# Shaping a nanobody against an inorganic pyrophosphatase

Our target is inorganic pyrophosphatase from Nitrososphaeria, an enzyme that splits pyrophosphate into phosphate. The site spans strands and loops rich in charged residues.

Here is the target: MLSAIDTLKPGINPPDEINVVVEIPKGSSIKYEINPQSGEISVDRILVPAMFYPCNYGFIPQTKEEGGGADPIDVFILGNYSLLSKSVISCRPVGILSTEDQGGIDPKIIAVPVTKIDPTFSTILDINDIPENVRTRLKHFIEHHKDLVEGKYVKLEGWKGKDAAKIKISEGIKRYNRKFEV

And the starting nanobody: QVQLVESGGGSVQAGGSLRLSCAASGQTSSIYTMGWFRQAPGKEREGVAALTVKGGSTYYADSVKGRFTVSLDNAKNTVYLQMNSLKPEDTALYYCAASGSYRIRHLFQLRGDYWGQGTQVTVSA

Backbone model:
């Protein structure tokens, strides 16, 4: 039986408006994951450093990451409130945060809720509109949340704007749909 | 606890084939992703191939795509790596790894929850 998550479209108007399925609430020290086959939520790991996710974190349904097998495109959702795991929220992409680790380059979409849901971020249109303290907090979290795990590292590779994010989302949707063209 | 045991390594001439096996035992119901890594002398460990144990999604490093095939026998809890058209640069110690994460990317970040001891593959010119 297909889970409801497998039938959820990537958005009403992707890549301009996307759906994000929340896995990890803002403020969580627990790395939750949603099982793509059952739709159940599980605990992958607890963060070893005394840190917490500074933003809600999830994925765009029906997308495939480049070189990631079946892995969907990951998203940080800016916001002042913690979202329940498994909730679905409409967002606008505003940029990409790319990191490097043992698995190579790992780009993550940065998005904000659409104005109808949370008007607080209506003036954030592109990566440079994000307040510096917010970008600094994300950078610090990303680079240090694995510090106490032996042999692991994460390095910020760079930031890109909304146009790059939209291209990445569109390509991820195409990759997802291409598996049915054989 | 999950234990991983690799077998099937050996020596072969370039152009030959080998089939590696990784048998998993113990609390295997907690495993969602499994894969193969390799480490050549003086090099860092790198991901070779991986799959999700349910759903059958696979991943291959560019250097082995088209030559290697990863597969799973659910009845035996065994992952295989069929290596065809072997080259001298495929010479390495091959490791099996498994993770409770459903994301293949997490496995390739060296986040395997369980690792085998490795099996040597040597490809002569």
């Amino acid at each position: 039986m297909l889970s409801a998550i497998d039938t959820l479209k990537p958005g009403i108007n992707p890549p301009d408006e996307i759906n994000v399925v929340v896995e990890i609430p803002k403020g969580s020290s627990i790395k939750y994951e949603i099982n793509p086959q059952s739709g159940e939520i599980s605990v992958d790991r607890i963060l070893v450093p005394a840190m917490f996710y500074p933003c809600n974190y999830g994925f765009i349904p029906q997308t495939k990451e480049e070189g990631g097998g079946a892995d969907p495109i990951d998203v940080f959702i800016l916001g002042n409130y913690s979202l329940l795991s498994k909730s679905v929220i409409s967002c606008r992409p505003v940029g990409i945060l790319s990191t490097e680790d043992q698995g190579g380059i790992d780009p993550k979409i940065i998005a904000v809720p659409v104005t109808k849901i949370d008007p607080t971020f209506s003036t954030i249109l592109d990566i440079n509109d994000i307040p510096e303290n917010v970008r600094t907090r994300l950078k610090h979290f990303i680079e240090h949340h694995k510090d106490l795990v032996e042999g692991k590292y994460v390095k910020l590779e760079g930031w890109k704007g909304k146009d790059a994010a939209k291209i990445k989302i569109s390509e991820g949707i195409k990759r997802y749909n291409r598996k049915f063209e054989v | 606890q999950v234990q991983l045991v690799e077998s099937g390594g050996g020596s072969v001439q370039a152009g030959g084939s080998l089939r590696l096996s990784c048998a998993a035992s113990g609390q295997t119901s907690s495993i969602y992703t499994m894969g193969w890594f390799r480490q050549a002398p003086g090099k860092e460990r790198e991901g070779v191939a991986a799959l999700t144990v349910k759903g059958g999604s696979t991943y291959y490093a560019d250097s082995v795509k088209g030559r290697f095939t990863v597969s799973l026998d659910n009845a035996k809890n065994t992952v295989y790596l069929q290596m065809n058209s072997l080259k001298p640069e495929d010479t390495a110690l091959y490791y099996c790894a498994a993770s409770g994460s459903y994301r293949i990317r997490h496995l390739f970040q060296l986040r395997g929850d369980y690792w085998g001891q490795g099996t040597q593959v040597t490809v002569s010119a």

Numbering runs sequentially along each chain, without an antibody scheme. Every structure and binding outcome here is predicted from a modelled interface, not measured.

## 1. G55D + S101R + Y102T

The set G55D + S101R + Y102T is predicted to fall far below the starting design, our first running best. In CDR3, Ser101 originally hydrogen-bonds to target Glu33, and Tyr102 rests against target Glu33, Ile34 and Pro36. CDR2's Gly55 only grazes the target. The variant has no reliable pose, so its contacts are unknown.

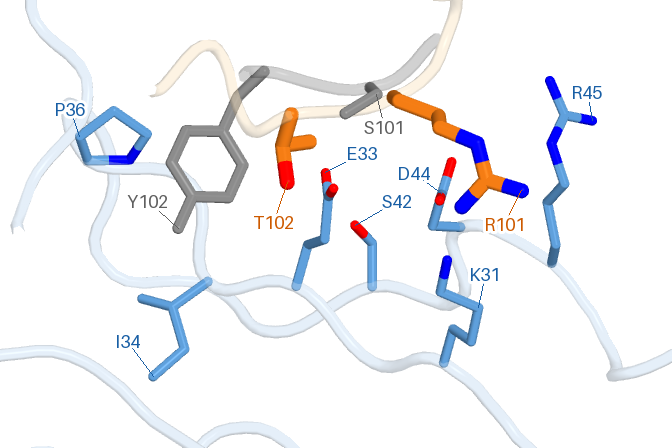
Y102T + S101R on the earlier pose near target Glu33 and Pro36, with old side chains gray, new ones orange and target residues blue. Here and below, any dashes link polar atoms that lie close in one sampled model; the discussion ignores those that don't recur across predictions.

## 2. Y59H + S101I + I104E

Adding Y59H + S101I + I104E should make predicted binding much weaker. CDR2's Tyr59 lies against target Gly67 and Gly69, while CDR3's Ile104 bonds through its backbone to target Asp71. No dependable pose emerges. Isoleucine lacks Ser101's hydroxyl, and glutamate may repel that aspartate.

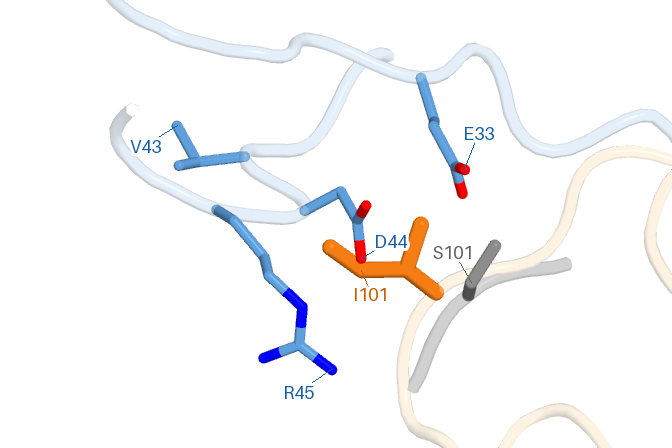
S101I on the earlier pose, near target Glu33 and Asp44.

## 3. K54M + S57P + S101Y

K54M + S57P + S101Y is a large predicted regression from the running best. In CDR2, Lys54 skims target Gln37 and Ser57 leans on target Ala70. The variant's placement is uncertain. Proline may distort CDR2, or tyrosine may overfill Ser101's space.

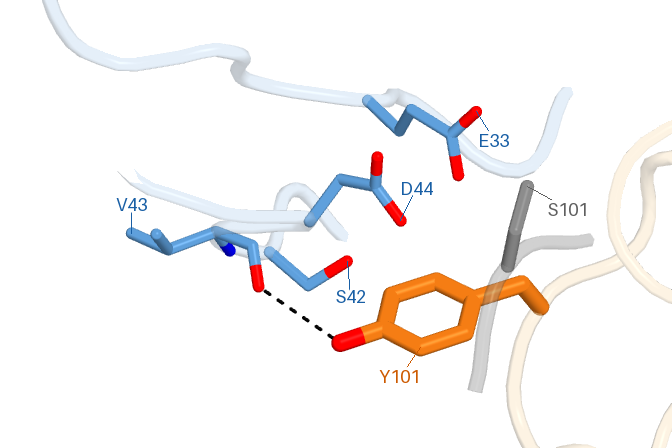
S101Y beside target Glu33, Ser42 and Asp44.

## 4. G55H + S101R + R105V

We expect G55H + S101R + R105V to underperform the running best badly. CDR3's Arg105 forms salt bridges with target Asp101 and Asp106, which valine cannot do. Ser101's hydroxyl goes too, and without a credible pose we cannot divide the blame.

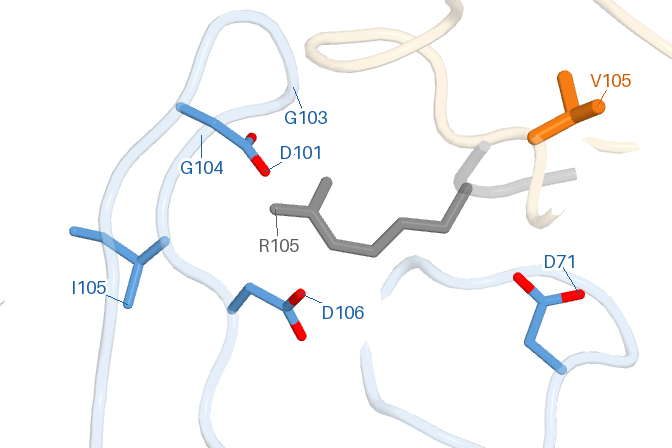
R105V on the earlier pose, near target Asp71, Asp101 and Asp106.

## 5. Y32V + S101Y + Y102F

With Y32V + S101Y + Y102F, modelled binding becomes far weaker. CDR1's Tyr32 hardly reaches target Asn35, and phenylalanine preserves Tyr102's ring. Suspicion therefore falls on the bulky replacement for Ser101, though no trustworthy pose confirms it.

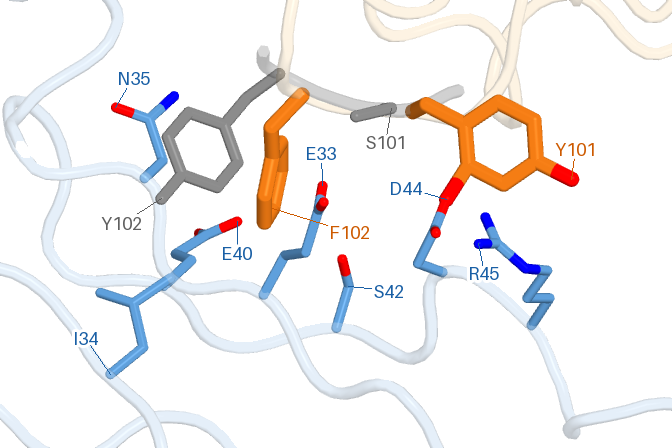
Y102F + S101Y beside target Glu33, Ile34 and Asn35.

## 6. G55V + S101N + L110I

G55V + S101N + L110I marks a steep predicted step back. Binder Gly55 is peripheral, and CDR3's Leu110 has no lasting contact. The pose is again unresolved, suggesting that even polar asparagine may be a poor substitute for serine beside target Glu33.

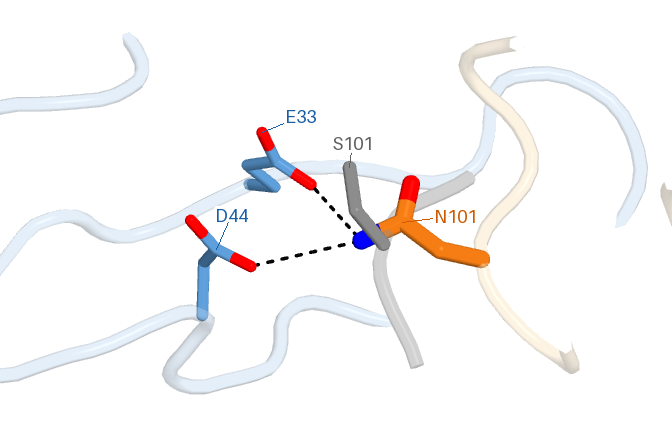
S101N beside target Glu33 and Asp44.

## 7. Y102K + I104H + Q109Y

The set Y102K + I104H + Q109Y is computed to trail the running best widely. CDR3 gives up Tyr102's ring, Ile104's aliphatic side chain and the glutamine that hydrogen-bonds to target Asp101. Any of these could matter, and no convincing pose distinguishes them.

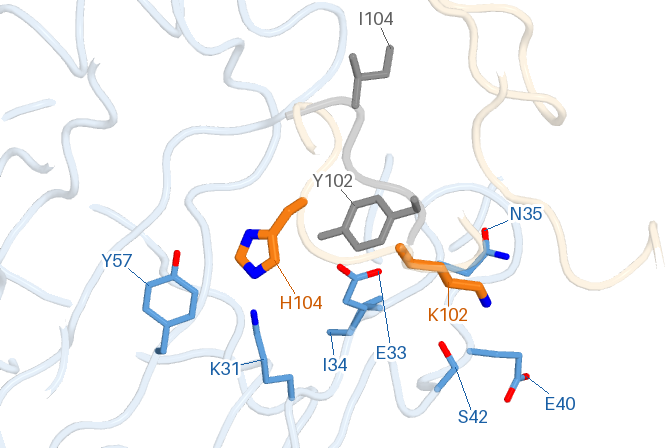
Y102K + I104H on the earlier pose, near target Glu33, Ile34 and Asn35.

## 8. G55D + Y59G + R111E

Adding G55D + Y59G + R111E should make predicted binding much tighter. CDR3's Arg111 pairs with target Asp44 but sits near the target's positive Lys31, Arg45 and Lys152. Glutamate plausibly relieves that repulsion, forming a salt bridge with target Lys146 and a backbone hydrogen bond to Arg45.

In CDR2, Asp55 only brushes target Ala70. With Tyr59's ring gone, binder Ser57 settles against target Gly69 and binder Thr58 bonds to it, backbone to backbone, while binder Ile104 meets target Gly68. Less bulk may allow a closer fit. We cannot separate the three mutations, and all carry forward.

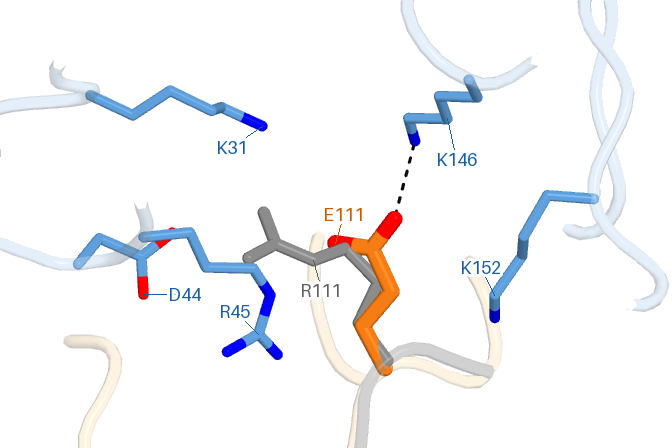
R111E among target Lys31, Asp44, Arg45, Lys146 and Lys152.

## 9. Y102W + H106R + D113N

Y102W + H106R + D113N is a predicted regression from the new running best. In CDR3, Trp102 extends the packing to target Pro36 and Pro72. Arg106 replaces a hydrogen bond to target Asp44 with salt bridges to Glu33 and Asp44, but approaches target Lys31 and Arg45. Binder Asn113 loses the bridge to Arg45. These electrostatic costs may outweigh the gains.

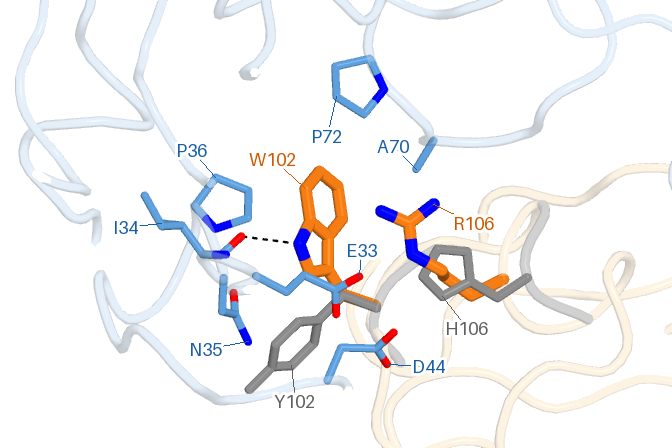
Y102W + H106R near target Glu33, Pro36, Asp44 and Pro72.

## 10. D55L + R103G + L110Q

D55L + R103G + L110Q is predicted to underperform the running best severely. CDR3's Arg103 bridges target Glu23 and Asp74, and Leu110 now rests on target Gln102. No firm pose is found. Glycine removes Arg103's charge and bulk, a likely but unisolated cause.

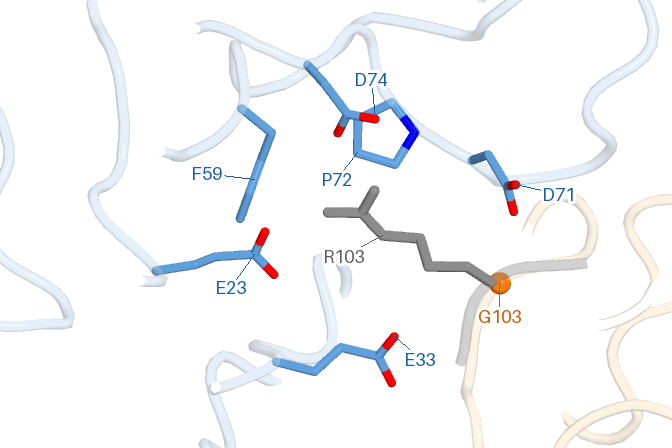
R103G on the earlier pose, near target Glu23, Pro72 and Asp74.

## 11. Y32N + H106N + Q109S

Adding Y32N + H106N + Q109S should leave predicted binding about the same. Binder position 32 still lacks a steady contact, Asn106 hydrogen-bonds to target Glu33 instead of Asp44, and Ser109 retains the bonds to target Asp101 and Lys152. These polar swaps seem tolerated, but are not carried forward.

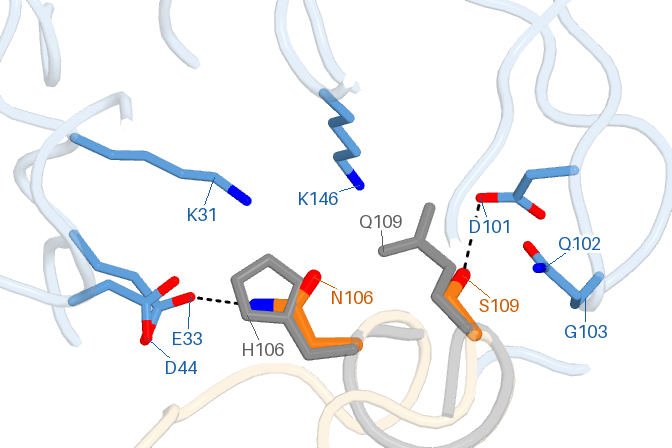
Q109S + H106N near target Glu33, Asp44 and Asp101.

## 12. G59Y + Y102W + Q109R

G59Y + Y102W + Q109R is a major computed setback. Binder Trp102 reaches target Pro36 and Pro72, and Arg109 bridges target Asp101 and Asp106, though near target Lys108 and Lys146. Binder Thr58 loses its backbone bond and Leu110 its contacts. The restored tyrosine may hinder CDR2's fit.

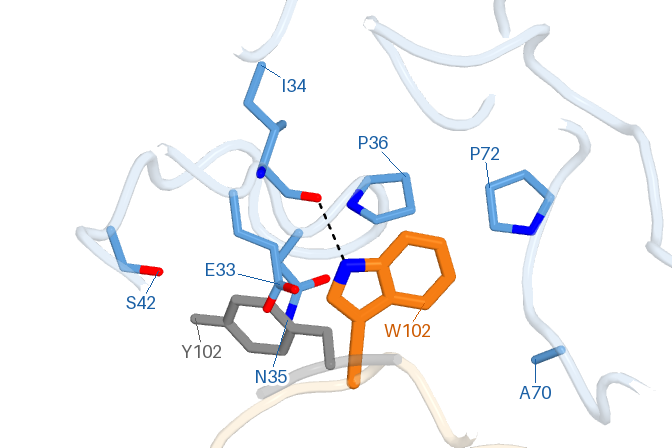
Y102W beside target Ile34, Asn35, Pro36 and Pro72.

## 13. T52Q + I104V + E111D

We expect T52Q + I104V + E111D to fall far short of the running best. CDR2's Thr52 sits against target Ala70, binder Ile104 against target Gly68, and binder Glu111 pairs with target Lys146. Lengthening the first and shortening the others may spoil the fit, but the pose is too uncertain to tell.

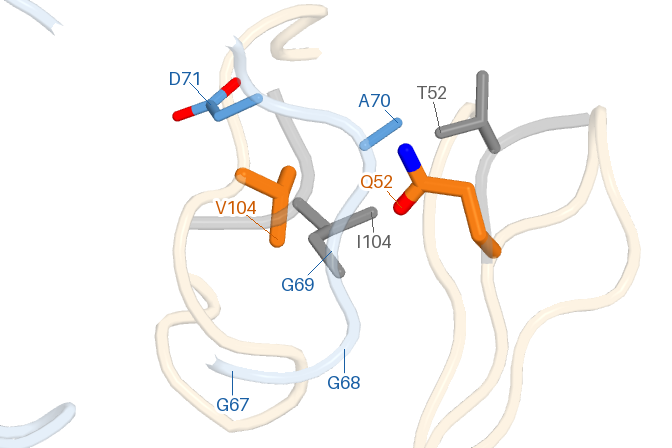
I104V + T52Q near target Gly68, Ala70 and Asp71.

## 14. G59Y + R105K + G112P

Introducing G59Y + R105K + G112P should greatly weaken modelled binding. Binder Lys105 keeps the bridge to target Asp106 and adds one to Asp74, but approaches target Lys108. Binder Tyr59 presses on target Gly67, while binder Ile104 and His106 lose contacts with target Gly68 and Asp44, respectively. Pro112 has no stable contact, yet might strain CDR3.

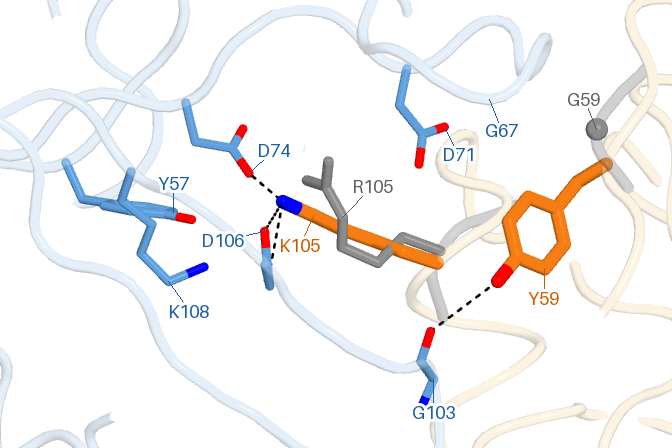
R105K + G59Y near target Gly67, Asp74, Asp106 and Lys108.

## 15. Y102L + Q109S + E111D

Y102L + Q109S + E111D is a sharp predicted regression. Binder Leu102 still touches target Asn35 but loses packing against Glu33 and Ile34. Binder Ser109 keeps only its bond to target Asp101, while Asp111 bridges target Lys146 and Lys152. Since variant 11 tolerates Ser109, the lost ring or shortened acid seems the likelier cause.

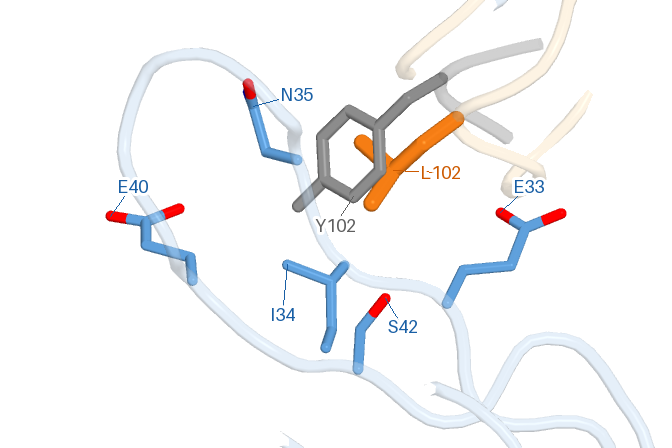
Y102L beside target Glu33, Ile34 and Asn35.

## 16. G100N + Y102R + I104L

The set G100N + Y102R + I104L is predicted to lag far behind the running best. CDR3's Gly100 lies just within reach of target Glu33. Added bulk there, loss of Tyr102's ring or reshaping of Ile104 could disturb the loop, and we have no secure pose to inspect.

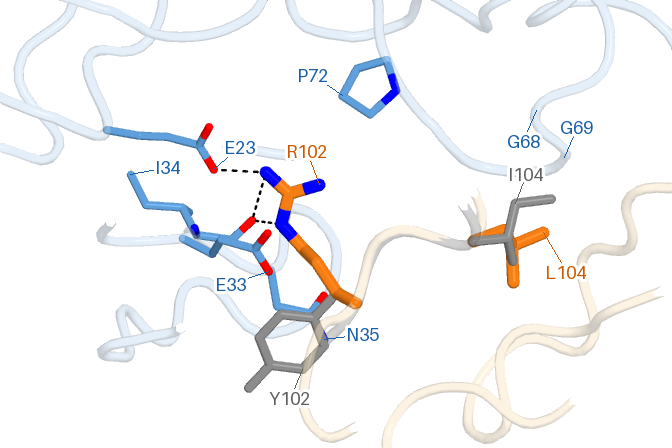
Y102R + I104L near target Glu33, Asn35 and Gly68.

## 17. K54S + Y102W + Q109R

Adding K54S + Y102W + Q109R should make predicted binding tighter. Binder Ser54 hydrogen-bonds to target Gln37, which lysine only grazes. Trp102 bonds to target Ile34's backbone and spreads onto Pro36, Ala70 and Pro72. Binder Arg109 bridges target Asp101 and Asp106 despite the nearby lysines. Elsewhere, binder Asp55 gains a bridge to target Lys64, while Leu110 loses its contacts.

Variant 12 shares both CDR3 mutations, so the difference traces to having Ser54 and Gly59 in CDR2. All three mutations are kept.

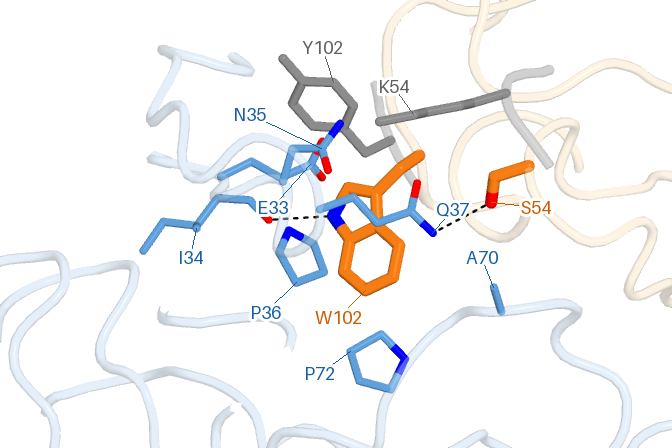
Y102W + K54S near target Ile34, Pro36, Gln37 and Pro72.

## What this target wants

Variant 17 is the overall best, carrying K54S + G55D + Y59G + Y102W + Q109R + R111E. It is predicted to bind far better than the start, with moderate confidence in its interface.

Its sequence is: QVQLVESGGGSVQAGGSLRLSCAASGQTSSIYTMGWFRQAPGKEREGVAALTVSDGSTGYADSVKGRFTVSLDNAKNTVYLQMNSLKPEDTALYYCAASGSWRIRHLFRLEGDYWGQGTQVTVSA

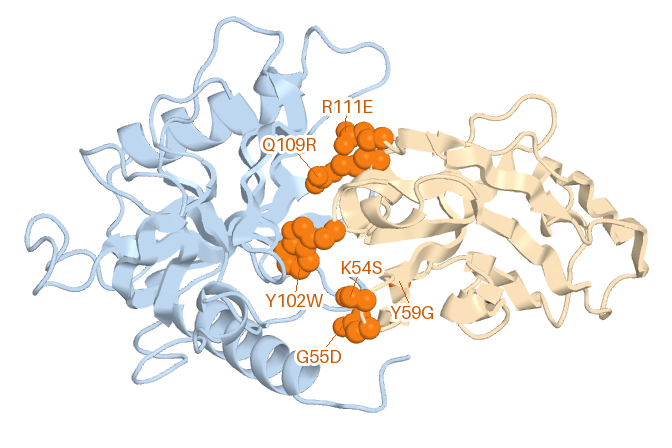
The final complex, with the target pale blue, the binder pale orange and mutated side chains as orange spheres.

The predictions favor an interface carried by CDR3, though no mutation is tested alone. They favor small, polar Ser101 beside target Glu33, a large aromatic at binder position 102, Arg103 and Arg105 facing the target's acids, and Ile104 against its glycine-rich loop. Binder positions 106 and 109 accept some polar alternatives, while 111 suits glutamate near target Arg45 and Lys152. In CDR2, they favor Ser54 and Asp55 for polar contacts, with Gly59 apparently leaving room for backbone pairing.

They argue against enlarging the binder's Ser101, removing the ring at 102, replacing residues 103 to 105 even conservatively, restoring tyrosine at 59, or placing positive charge beside target Lys31 and Arg45.